# Side-chain swaps in a minibinder against peptidase S24

The target is peptidase S24 from Hyphomicrobiales.

Target sequence: MQNQPHERLQEAREKAGFRSAMEAAQHFGWGYSTYASHENGSRGMRLDAARKYARAFGVAPGWLLTGANNDANAPRAVVSIPVIGKVAAGVWMEADGFDVEDEYPLIPAAPSPEYPPERQVAFMVEGPSMNRVLPDGVYAIGVLFQYARNPRHGDVVALRRTRAGLVETTVKRYIEKDGQVLLMPESDDPRFQKPIDMNARESDTQVEVFALVIGSFRPL

Starting binder: SSSSISRRELRKLARAMFRRLISLDREIRKLPGKNDEEREKLEKEFEAAYEIFIQLFREFQRR

Computed backbone of the complex, before any changes:
């Protein structure tokens, strides 16, 4: 047991998407001073309060009170974000086109006022196609576009290209030029200088931008 | 009665869930104009799938 009940309550609130005790209390109709006292530890939670908060935040009340419980419903402190695969220009794969390795390092969430850690995912960068900004072996940190703002000129994005059942997953710079969108490599390697035109009509290739890259992490 | 899911099975489920997330995003982006009811339904499906996806990766990393 490493932390106190009030610290687990704070973790549960943050995991549930409420940025302050006031926001949570207002949302659920709780008395702010009572809730804040439970969360800051100046007042101990009884079982009835723990059950109420646990139901609201989607956790087990036993975990709130004792910390003992490795169940799937207990929130975890988000110390790292998941690595959900690799991005590698020029690598075309069959099947799902997304490779998940057994051994990735712990990747910290990027600091972001807009995108909390629960919405962040990481991709291992393989190869040189973005090596001016994302060298081989770093991790790109991104947000899937259902949760991200729309891409704008100068953003780095993750994308998939699908052709004949093969999938390439890669990252590029999103460039708006002359009313068109180009997806540009940023590399010192001569092999990776050709843009992808999102609006070009190729009957056998589909291009989908699926994540906004908001940061990176270099292990060590 | 069931034993825990293996790491290999967790990986397969996570990959399948990622494909579902991409498919749902595509469907939402294809919706014409203001189709609020169908959009809301698909967005709720996306959120539910995303929570499962993240839980699968957390369990995968725990093992």

Every structure and outcome here is a computed prediction, and none rests on a binding measurement.

1. The first mutant changes binder arginine 62 to alanine, near the end of helix 2, where the arginine makes no lasting contact with the target. The swap is predicted to be neutral, so the starting design stays. The pose shifts, but alanine finds no partner either, suggesting that this position contributes little.

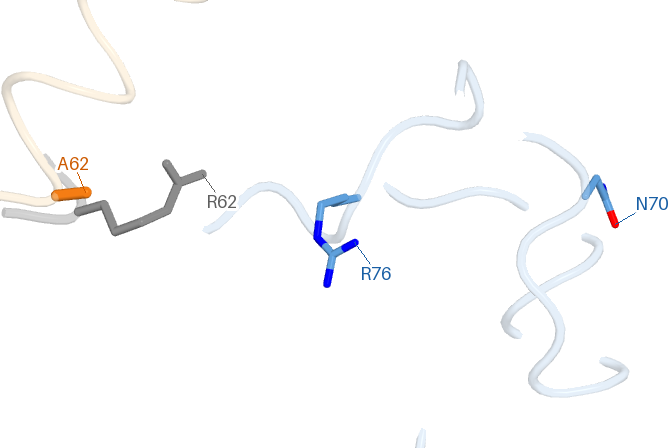
Arginine 62 to alanine near target Asn70 and Arg76, with the old side chain gray, the new one orange and target residues blue. These views use one predicted model apiece and draw its polar contacts as dashes; some don't hold up in repeat predictions, and the text doesn't count them.

2. Phenylalanine 46 goes to asparagine and tyrosine 50 to aspartate. Both helix 2 rings lie against target Tyr147. Phe46 also meets target Gln146, while Tyr50 packs against target Arg119 and Leu144 and hydrogen-bonds to the backbone of Glu118 and Arg119. Predicted affinity falls, and the pair is dropped. No reliable pose emerges, but small polar side chains probably cannot replace so much aromatic surface.

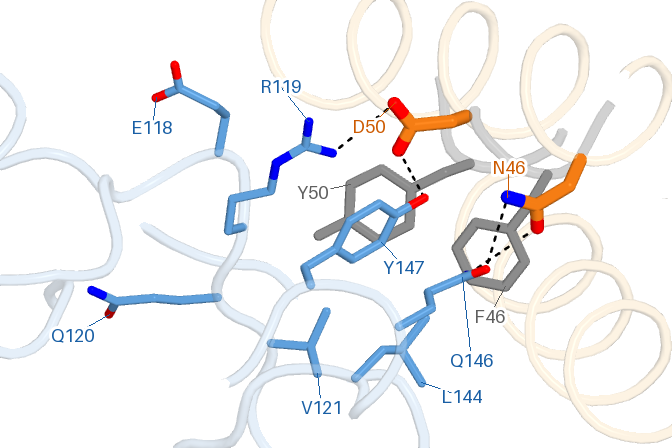
Phenylalanine 46 to asparagine and tyrosine 50 to aspartate, with target Arg119, Leu144 and Tyr147.

3. Arginine 7 becomes lysine and glutamine 61 becomes arginine. On helix 1, Arg7 engages both the carboxylate and the backbone of target Asp102; on helix 2, Gln61 only grazes target Ser80 through Val83. This mutant scores above the start and becomes the best design so far. Lys7 keeps the salt bridge, and Arg61 hydrogen-bonds to the backbone of target Tyr104. The longer reach at 61 may help, though neither swap is tested alone.

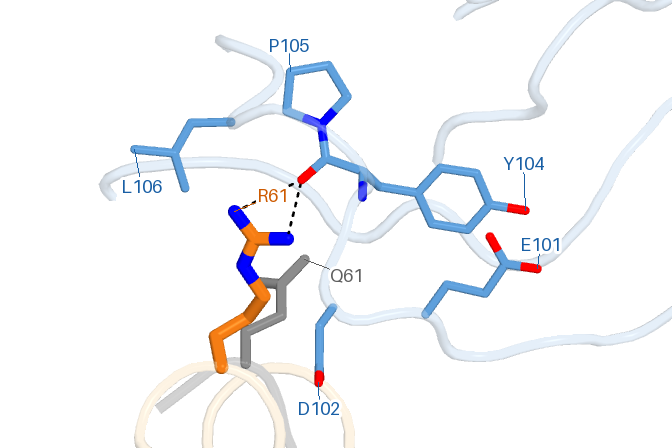
Glutamine 61 to arginine near target Asp102 and Tyr104, with the old binder overlaid on the new pose.

4. Next is arginine 15 to valine, on helix 1. In the best design so far, this arginine merely brushes target Phe98. Predicted affinity rises, and the valine is kept. It packs against target Phe98 and Asp99, and the pose shifts so that binder Phe18 reaches target Phe123 and Leu144. A compact nonpolar side chain seems to let the helix settle more closely.

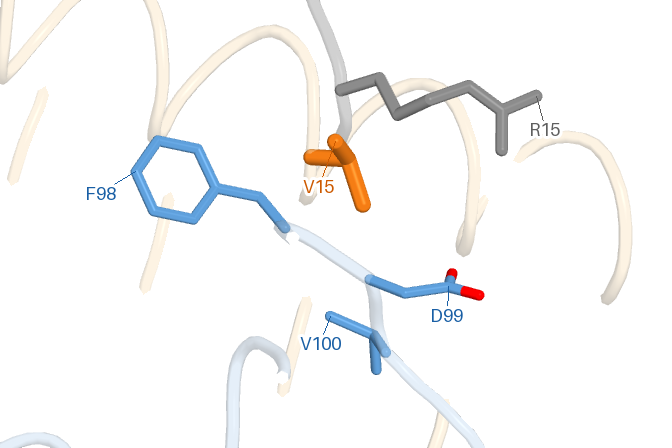
Arginine 15 to valine beside target Phe98, Asp99 and Val100.

5. This mutant combines valine 15 to isoleucine, phenylalanine 18 to tyrosine, aspartate 25 to glutamate and glutamate 47 to arginine. On the target, Val15 touches Phe98 and Asp99; Phe18 sits among Ile84, Phe98, Phe123 and Leu144; Asp25 hydrogen-bonds to the Gln146 backbone; and Glu47 skims Tyr147. It scores far below the best design so far and is discarded. Glu25 pairs with target Arg160, but in the shifted pose Tyr18 misses target Phe123 and Leu144, and binder Leu21 and Ile22 lose their packing. A hydroxyl in that greasy pocket is one plausible cause.

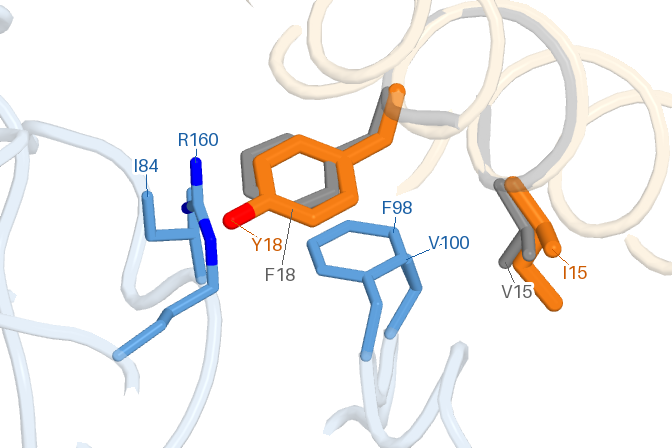
Phenylalanine 18 to tyrosine and valine 15 to isoleucine near target Ile84 and Phe98, with the old binder overlaid.

6. On helix 2, glutamate 47 and arginine 58 both go to glutamine, and phenylalanines 57 and 60 to leucine. The first two hardly reach the target, whereas Phe57 rests on its Pro82 and Val100, and Phe60 on its Val100 through Asp102. Predicted affinity falls sharply, and nothing is kept. Gln47 hydrogen-bonds to target Tyr147, but Leu57 retains only Pro82 and Leu60 has no stable contact. Leucine is probably too small to cover what the rings did.

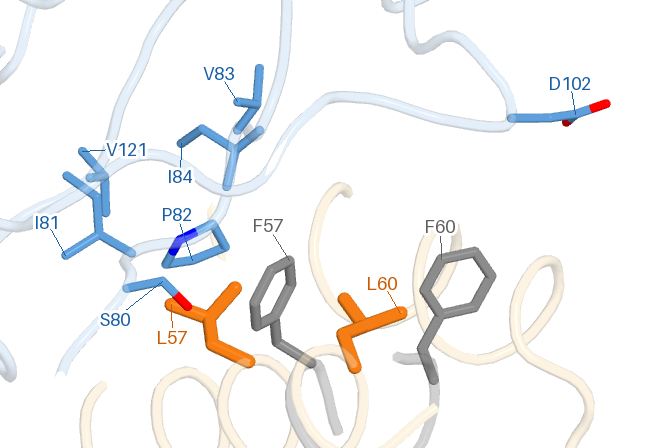
Phenylalanines 57 and 60 to leucine, with target Pro82, Ile84 and Asp102.

7. Tyrosine 50 to phenylalanine removes the hydroxyl that bonds to the backbone of target Glu118 and Arg119. The mutant scores level with the best design so far, which stands. The ring still packs against target Arg119, Leu144 and Tyr147, so packing appears to matter more here than hydrogen bonding.

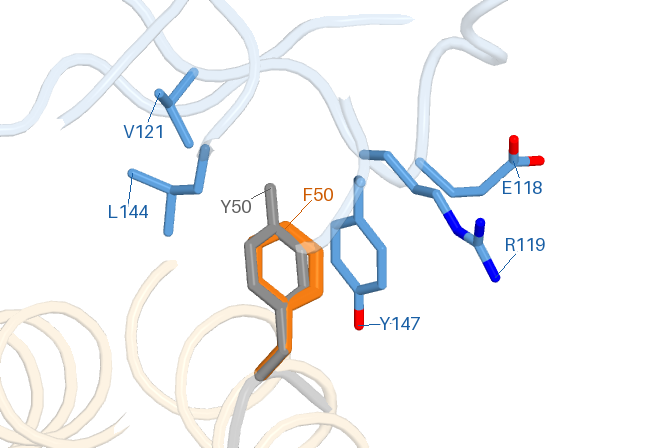
Tyrosine 50 to phenylalanine among target Arg119, Leu144 and Tyr147, with the old binder overlaid.

8. Valine 15 goes to phenylalanine, arginine 26 to tyrosine, glutamate 47 to arginine and tyrosine 50 to histidine. Val15 lies on target Phe98 and Asp99, Arg26 pairs with target Glu208, Glu47 skims target Tyr147, and Tyr50 spans target Arg119, Leu144 and Tyr147. The set is predicted to be strongly deleterious and is rejected. His50 makes hydrogen bonds but misses target Leu144, Tyr26 gives up the salt bridge, and binder Phe18 leaves target Phe123. Poorer nonpolar packing may contribute, but the blame cannot be assigned.

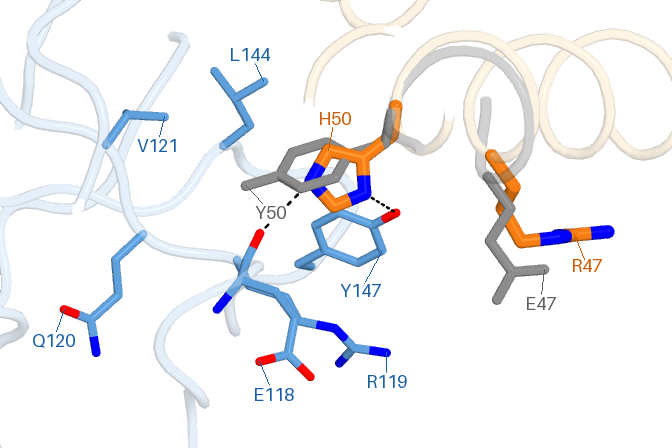
Tyrosine 50 to histidine and glutamate 47 to arginine, with target Glu118, Leu144 and Tyr147.

9. Arginine 61 changes to phenylalanine. The arginine bridges to target Asp102 and bonds to the target's Tyr104 backbone. Predicted affinity falls steeply, so the arginine stays. Phe61 packs against target Leu106, while binder Lys7 and Arg11 lose their salt bridges to target Asp102 and Asp99. A side chain unable to hydrogen-bond here seems to unsettle the hold on this acidic loop.

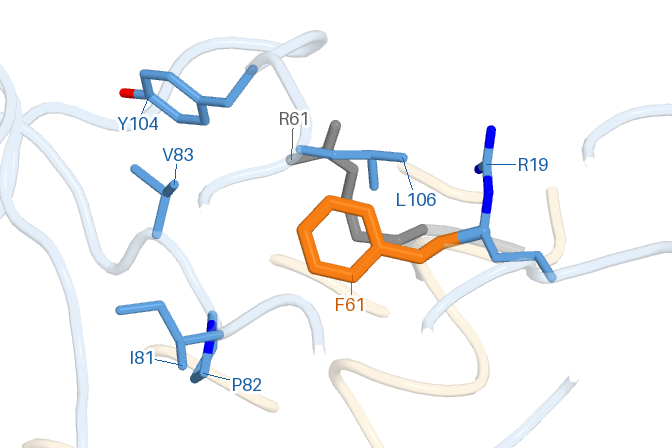
Arginine 61 to phenylalanine near target Tyr104 and Leu106, with the old binder overlaid.

10. The swaps are phenylalanine 18 to leucine, arginine 19 to asparagine, isoleucine 54 to aspartate and arginine 58 to methionine. Phe18 fills the pocket at target Ile84 and Phe123, Arg19 pairs with target Asp96, and the other two make only glancing contacts. The mutant scores far below the best design so far and is set aside. Its pose is too uncertain to interpret, though an underfilled pocket or a carboxylate beside target Pro82 and Glu118 could be costly.

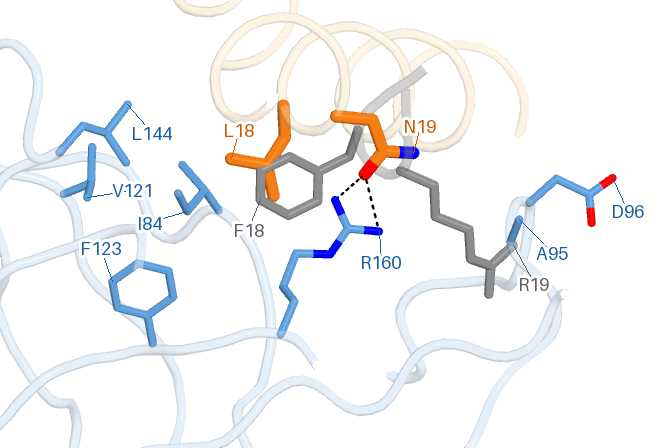
Phenylalanine 18 to leucine and arginine 19 to asparagine, with target Ile84, Asp96 and Phe123.

11. Arginine 19 becomes phenylalanine and arginine 58 tyrosine. Arg19 lies on target Phe98 and bridges to Asp96; Arg58 just brushes target Val78. Predicted affinity holds about steady, and neither swap is adopted. In a shifted pose, Phe19 spreads over target Asp96 through Phe98 and Arg160, while Tyr58 only grazes target Glu118. Packing may make up for the lost salt bridge.

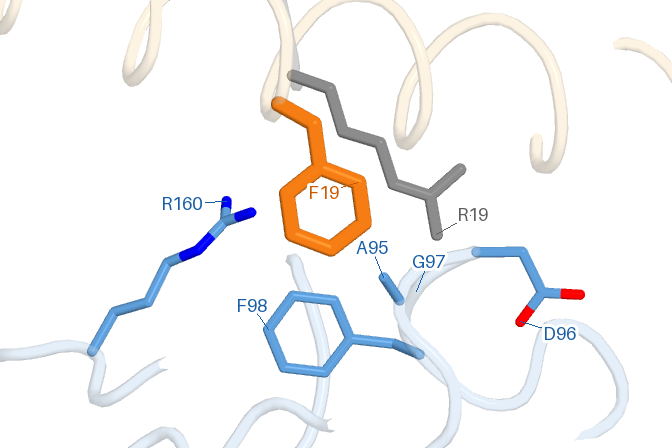
Arginine 19 to phenylalanine beside target Asp96, Phe98 and Arg160.

12. Here arginine 11 goes to lysine, isoleucine 54 to leucine, and both phenylalanine 57 and arginine 58 to tyrosine. Arg11 engages target Asp99 through Glu101, Phe57 rests on target Pro82 and Val100, and Ile54 and Arg58 scarcely make contact. The combination is predicted to be beneficial and becomes the best design so far. The pose shifts, with Lys11 still paired to target Glu101. Both tyrosines pack on target Pro82, Tyr57 bonding to the backbone of Val83 and Tyr58 to that of Ser80. Hydroxyls plausibly suit this exposed backbone, although Tyr58 brought no gain in mutant 11 and no swap is isolated.

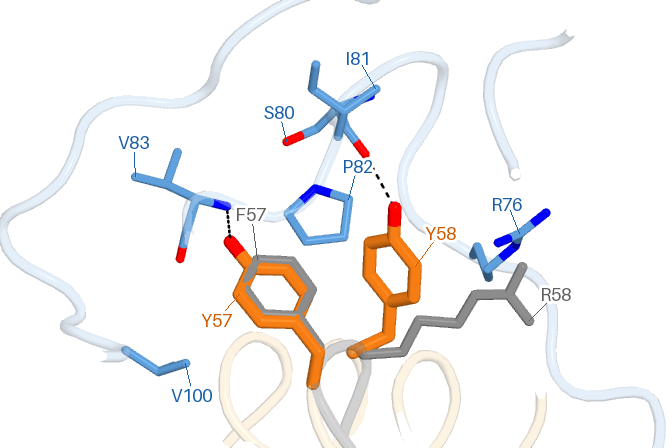
Phenylalanine 57 and arginine 58 to tyrosine along target Ser80, Pro82 and Val83, with the old binder overlaid.

13. Isoleucine 5 goes to valine, arginine 26 to leucine, glutamate 43 to tryptophan and arginine 61 to tyrosine. Ile5 and Glu43 are marginal contacts, while Arg26 pairs with target Glu208 and Arg61 with target Asp102. The net effect is predicted to be neutral, and the mutant is not kept. Trp43 packs against target Gln146 and Tyr147. Tyr61 lies on target Pro82 and Leu106 and bonds to the backbone of Ile81 and Val83. Those bonds may explain why it is tolerated where phenylalanine was not, though the surrounding sequence also differs.

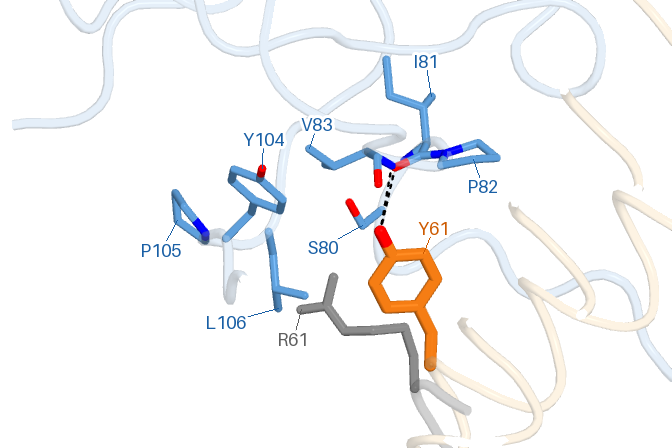
Arginine 61 to tyrosine, with target Ile81, Pro82, Val83 and Leu106.

14. Tyrosine 50 changes to asparagine and phenylalanine 53 to arginine. Tyr50 covers target Arg119, Leu144 and Tyr147, and Phe53 sits on target Pro82 and Ile84. Predicted affinity falls a long way, and both rings stay. Asn50 hydrogen-bonds to target Glu118 and Tyr147 without packing, and Arg53 makes only light contact. Polar groups appear to be poor substitutes on this nonpolar surface.

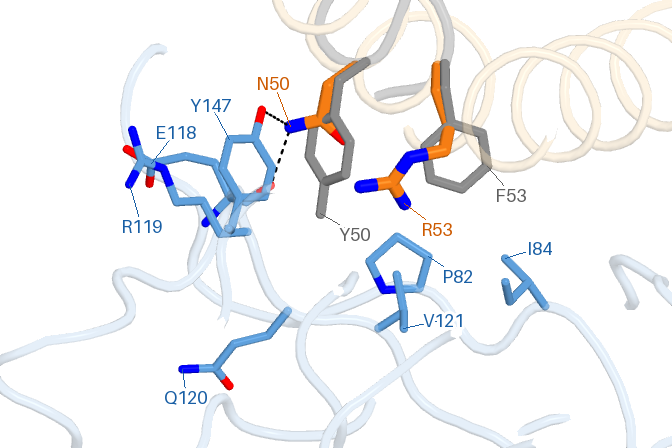
Tyrosine 50 to asparagine and phenylalanine 53 to arginine, with target Pro82, Ile84 and Tyr147.

15. This mutant carries alanine 14 to valine, glutamate 43 to leucine, alanine 48 to tyrosine and tyrosine 50 to serine. Ala14 and Glu43 graze target Val100 and Gln146 respectively, Ala48 meets target Arg51, and Tyr50 is seated as before. It scores below the best design so far and is dropped. Val14 and Leu43 now pack against those neighbors, and Tyr48 against target Leu47 and Pro61, but Ser50 keeps only target Tyr147. The missing ring probably outweighs the additions.

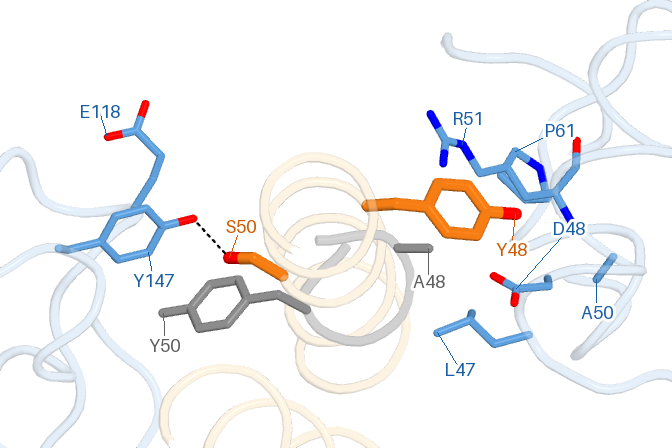
Tyrosine 50 to serine and alanine 48 to tyrosine, with target Leu47, Pro61 and Tyr147.

16. Aspartate 25 goes to glutamine, arginine 39 to tyrosine, glutamate 43 to aspartate and tyrosine 50 to phenylalanine. Asp25 hydrogen-bonds to target Gln146, which Glu43 only skims; Arg39 has no regular partner; and Tyr50 holds its usual patch. Predicted affinity rises, making this the best design so far. Gln25 bonds to the backbone of target Phe145, Gln146 and Phe210, while Tyr39 and Asp43 both bond to Gln146. Phe50 preserves the packing and was neutral alone in mutant 7, so the new polar network is the likelier source of the gain.

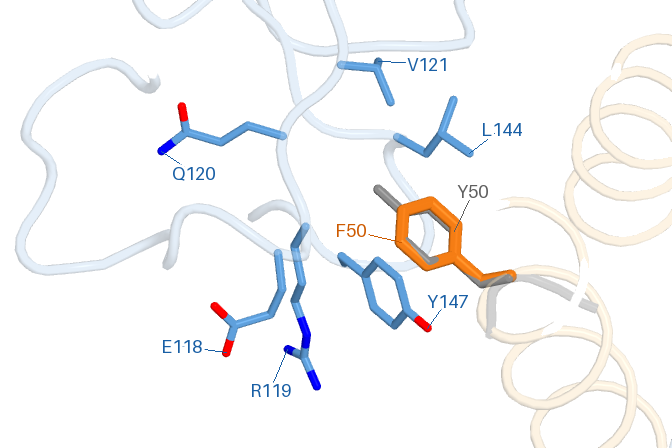
Tyrosine 50 to phenylalanine against target Arg119, Leu144 and Tyr147.

17. Serine 4 becomes aspartate, isoleucine 5 phenylalanine, arginine 19 leucine and glutamine 55 alanine. On the target, Ser4 brushes Gln2 and Gly67, Ile5 touches Ala68, Arg19 pairs with Asp96, and Gln55 contacts Pro61 and the Gly62 backbone. Predicted affinity is essentially unchanged, and the swaps are left behind. The pose shifts and positions 4, 5 and 55 lose contact, while Leu19 still packs on target Asp96 and Phe98. Those peripheral contacts and the salt bridge look dispensable.

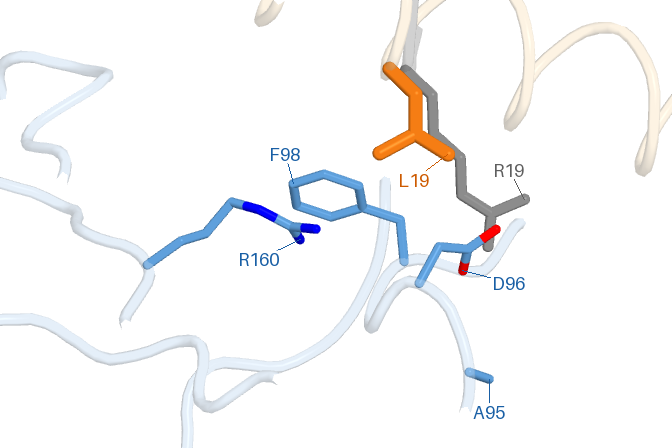
Arginine 19 to leucine beside target Asp96 and Phe98.

18. Serine 4 to aspartate is tried alone, in the binder's N-terminal loop, where the serine lightly touches target Gln2 and Gly67. The swap is predicted to be neutral and is not retained. Asp4 has no stable partner, as fits a position at the fringe of the interface.

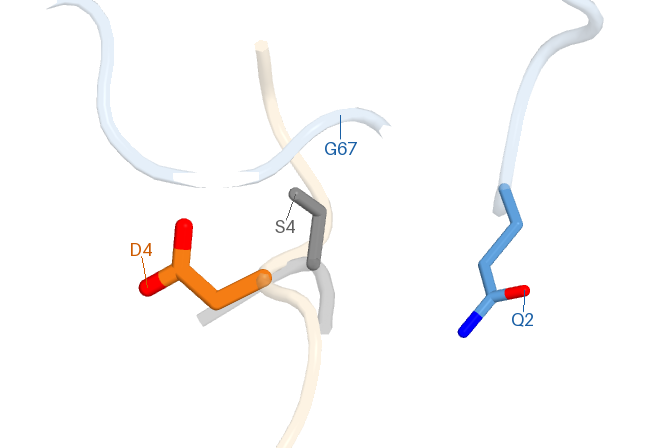
Serine 4 to aspartate near target Gln2 and Gly67.

The best design overall is mutant 16, which also carries the swaps from mutants 3, 4 and 12. It scores far above the start, and its interface is modelled with confidence.

Final binder: SSSSISKRELKKLAVAMFRRLISLQREIRKLPGKNDEEYEKLDKEFEAAFEIFLQLYYEFRRR

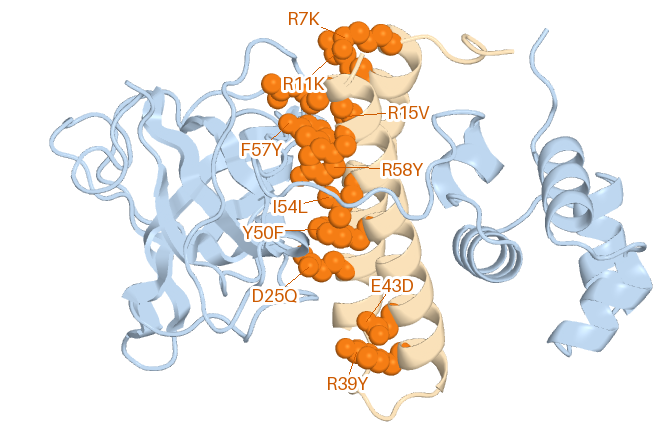
The final complex, with the target pale blue, the binder pale orange and side chains that differ from the start as orange spheres.

The predictions favor an aromatic core. Binder Phe18 fills the pocket formed by target Ile84, Phe98, Phe123 and Leu144, with a compact valine at 15 beside it. Rings at binder positions 46 and 50 cover target Leu144 and Tyr147, with phenylalanine or tyrosine serving equally at 50. Those at 53, 57 and 60 run from target Pro82 and Ile84 to the Val100 loop.

Around that core, the predictions favor polar groups with definite partners: lysines at binder 7 and 11 facing target Asp99 through Asp102, a hydrogen-bonding side chain at 61, tyrosines at 57 and 58 reaching the target's backbone, and Gln25, Tyr39 and Asp43 around target Gln146. Much of this evidence comes from combined swaps, so individual contributions remain uncertain. Binder positions 4, 19 and 62 look tolerant. Avoid phenylalanine at 61, and avoid shrinking the core rings or replacing them with small polar or charged residues, since every mutant that does so is predicted to bind more weakly.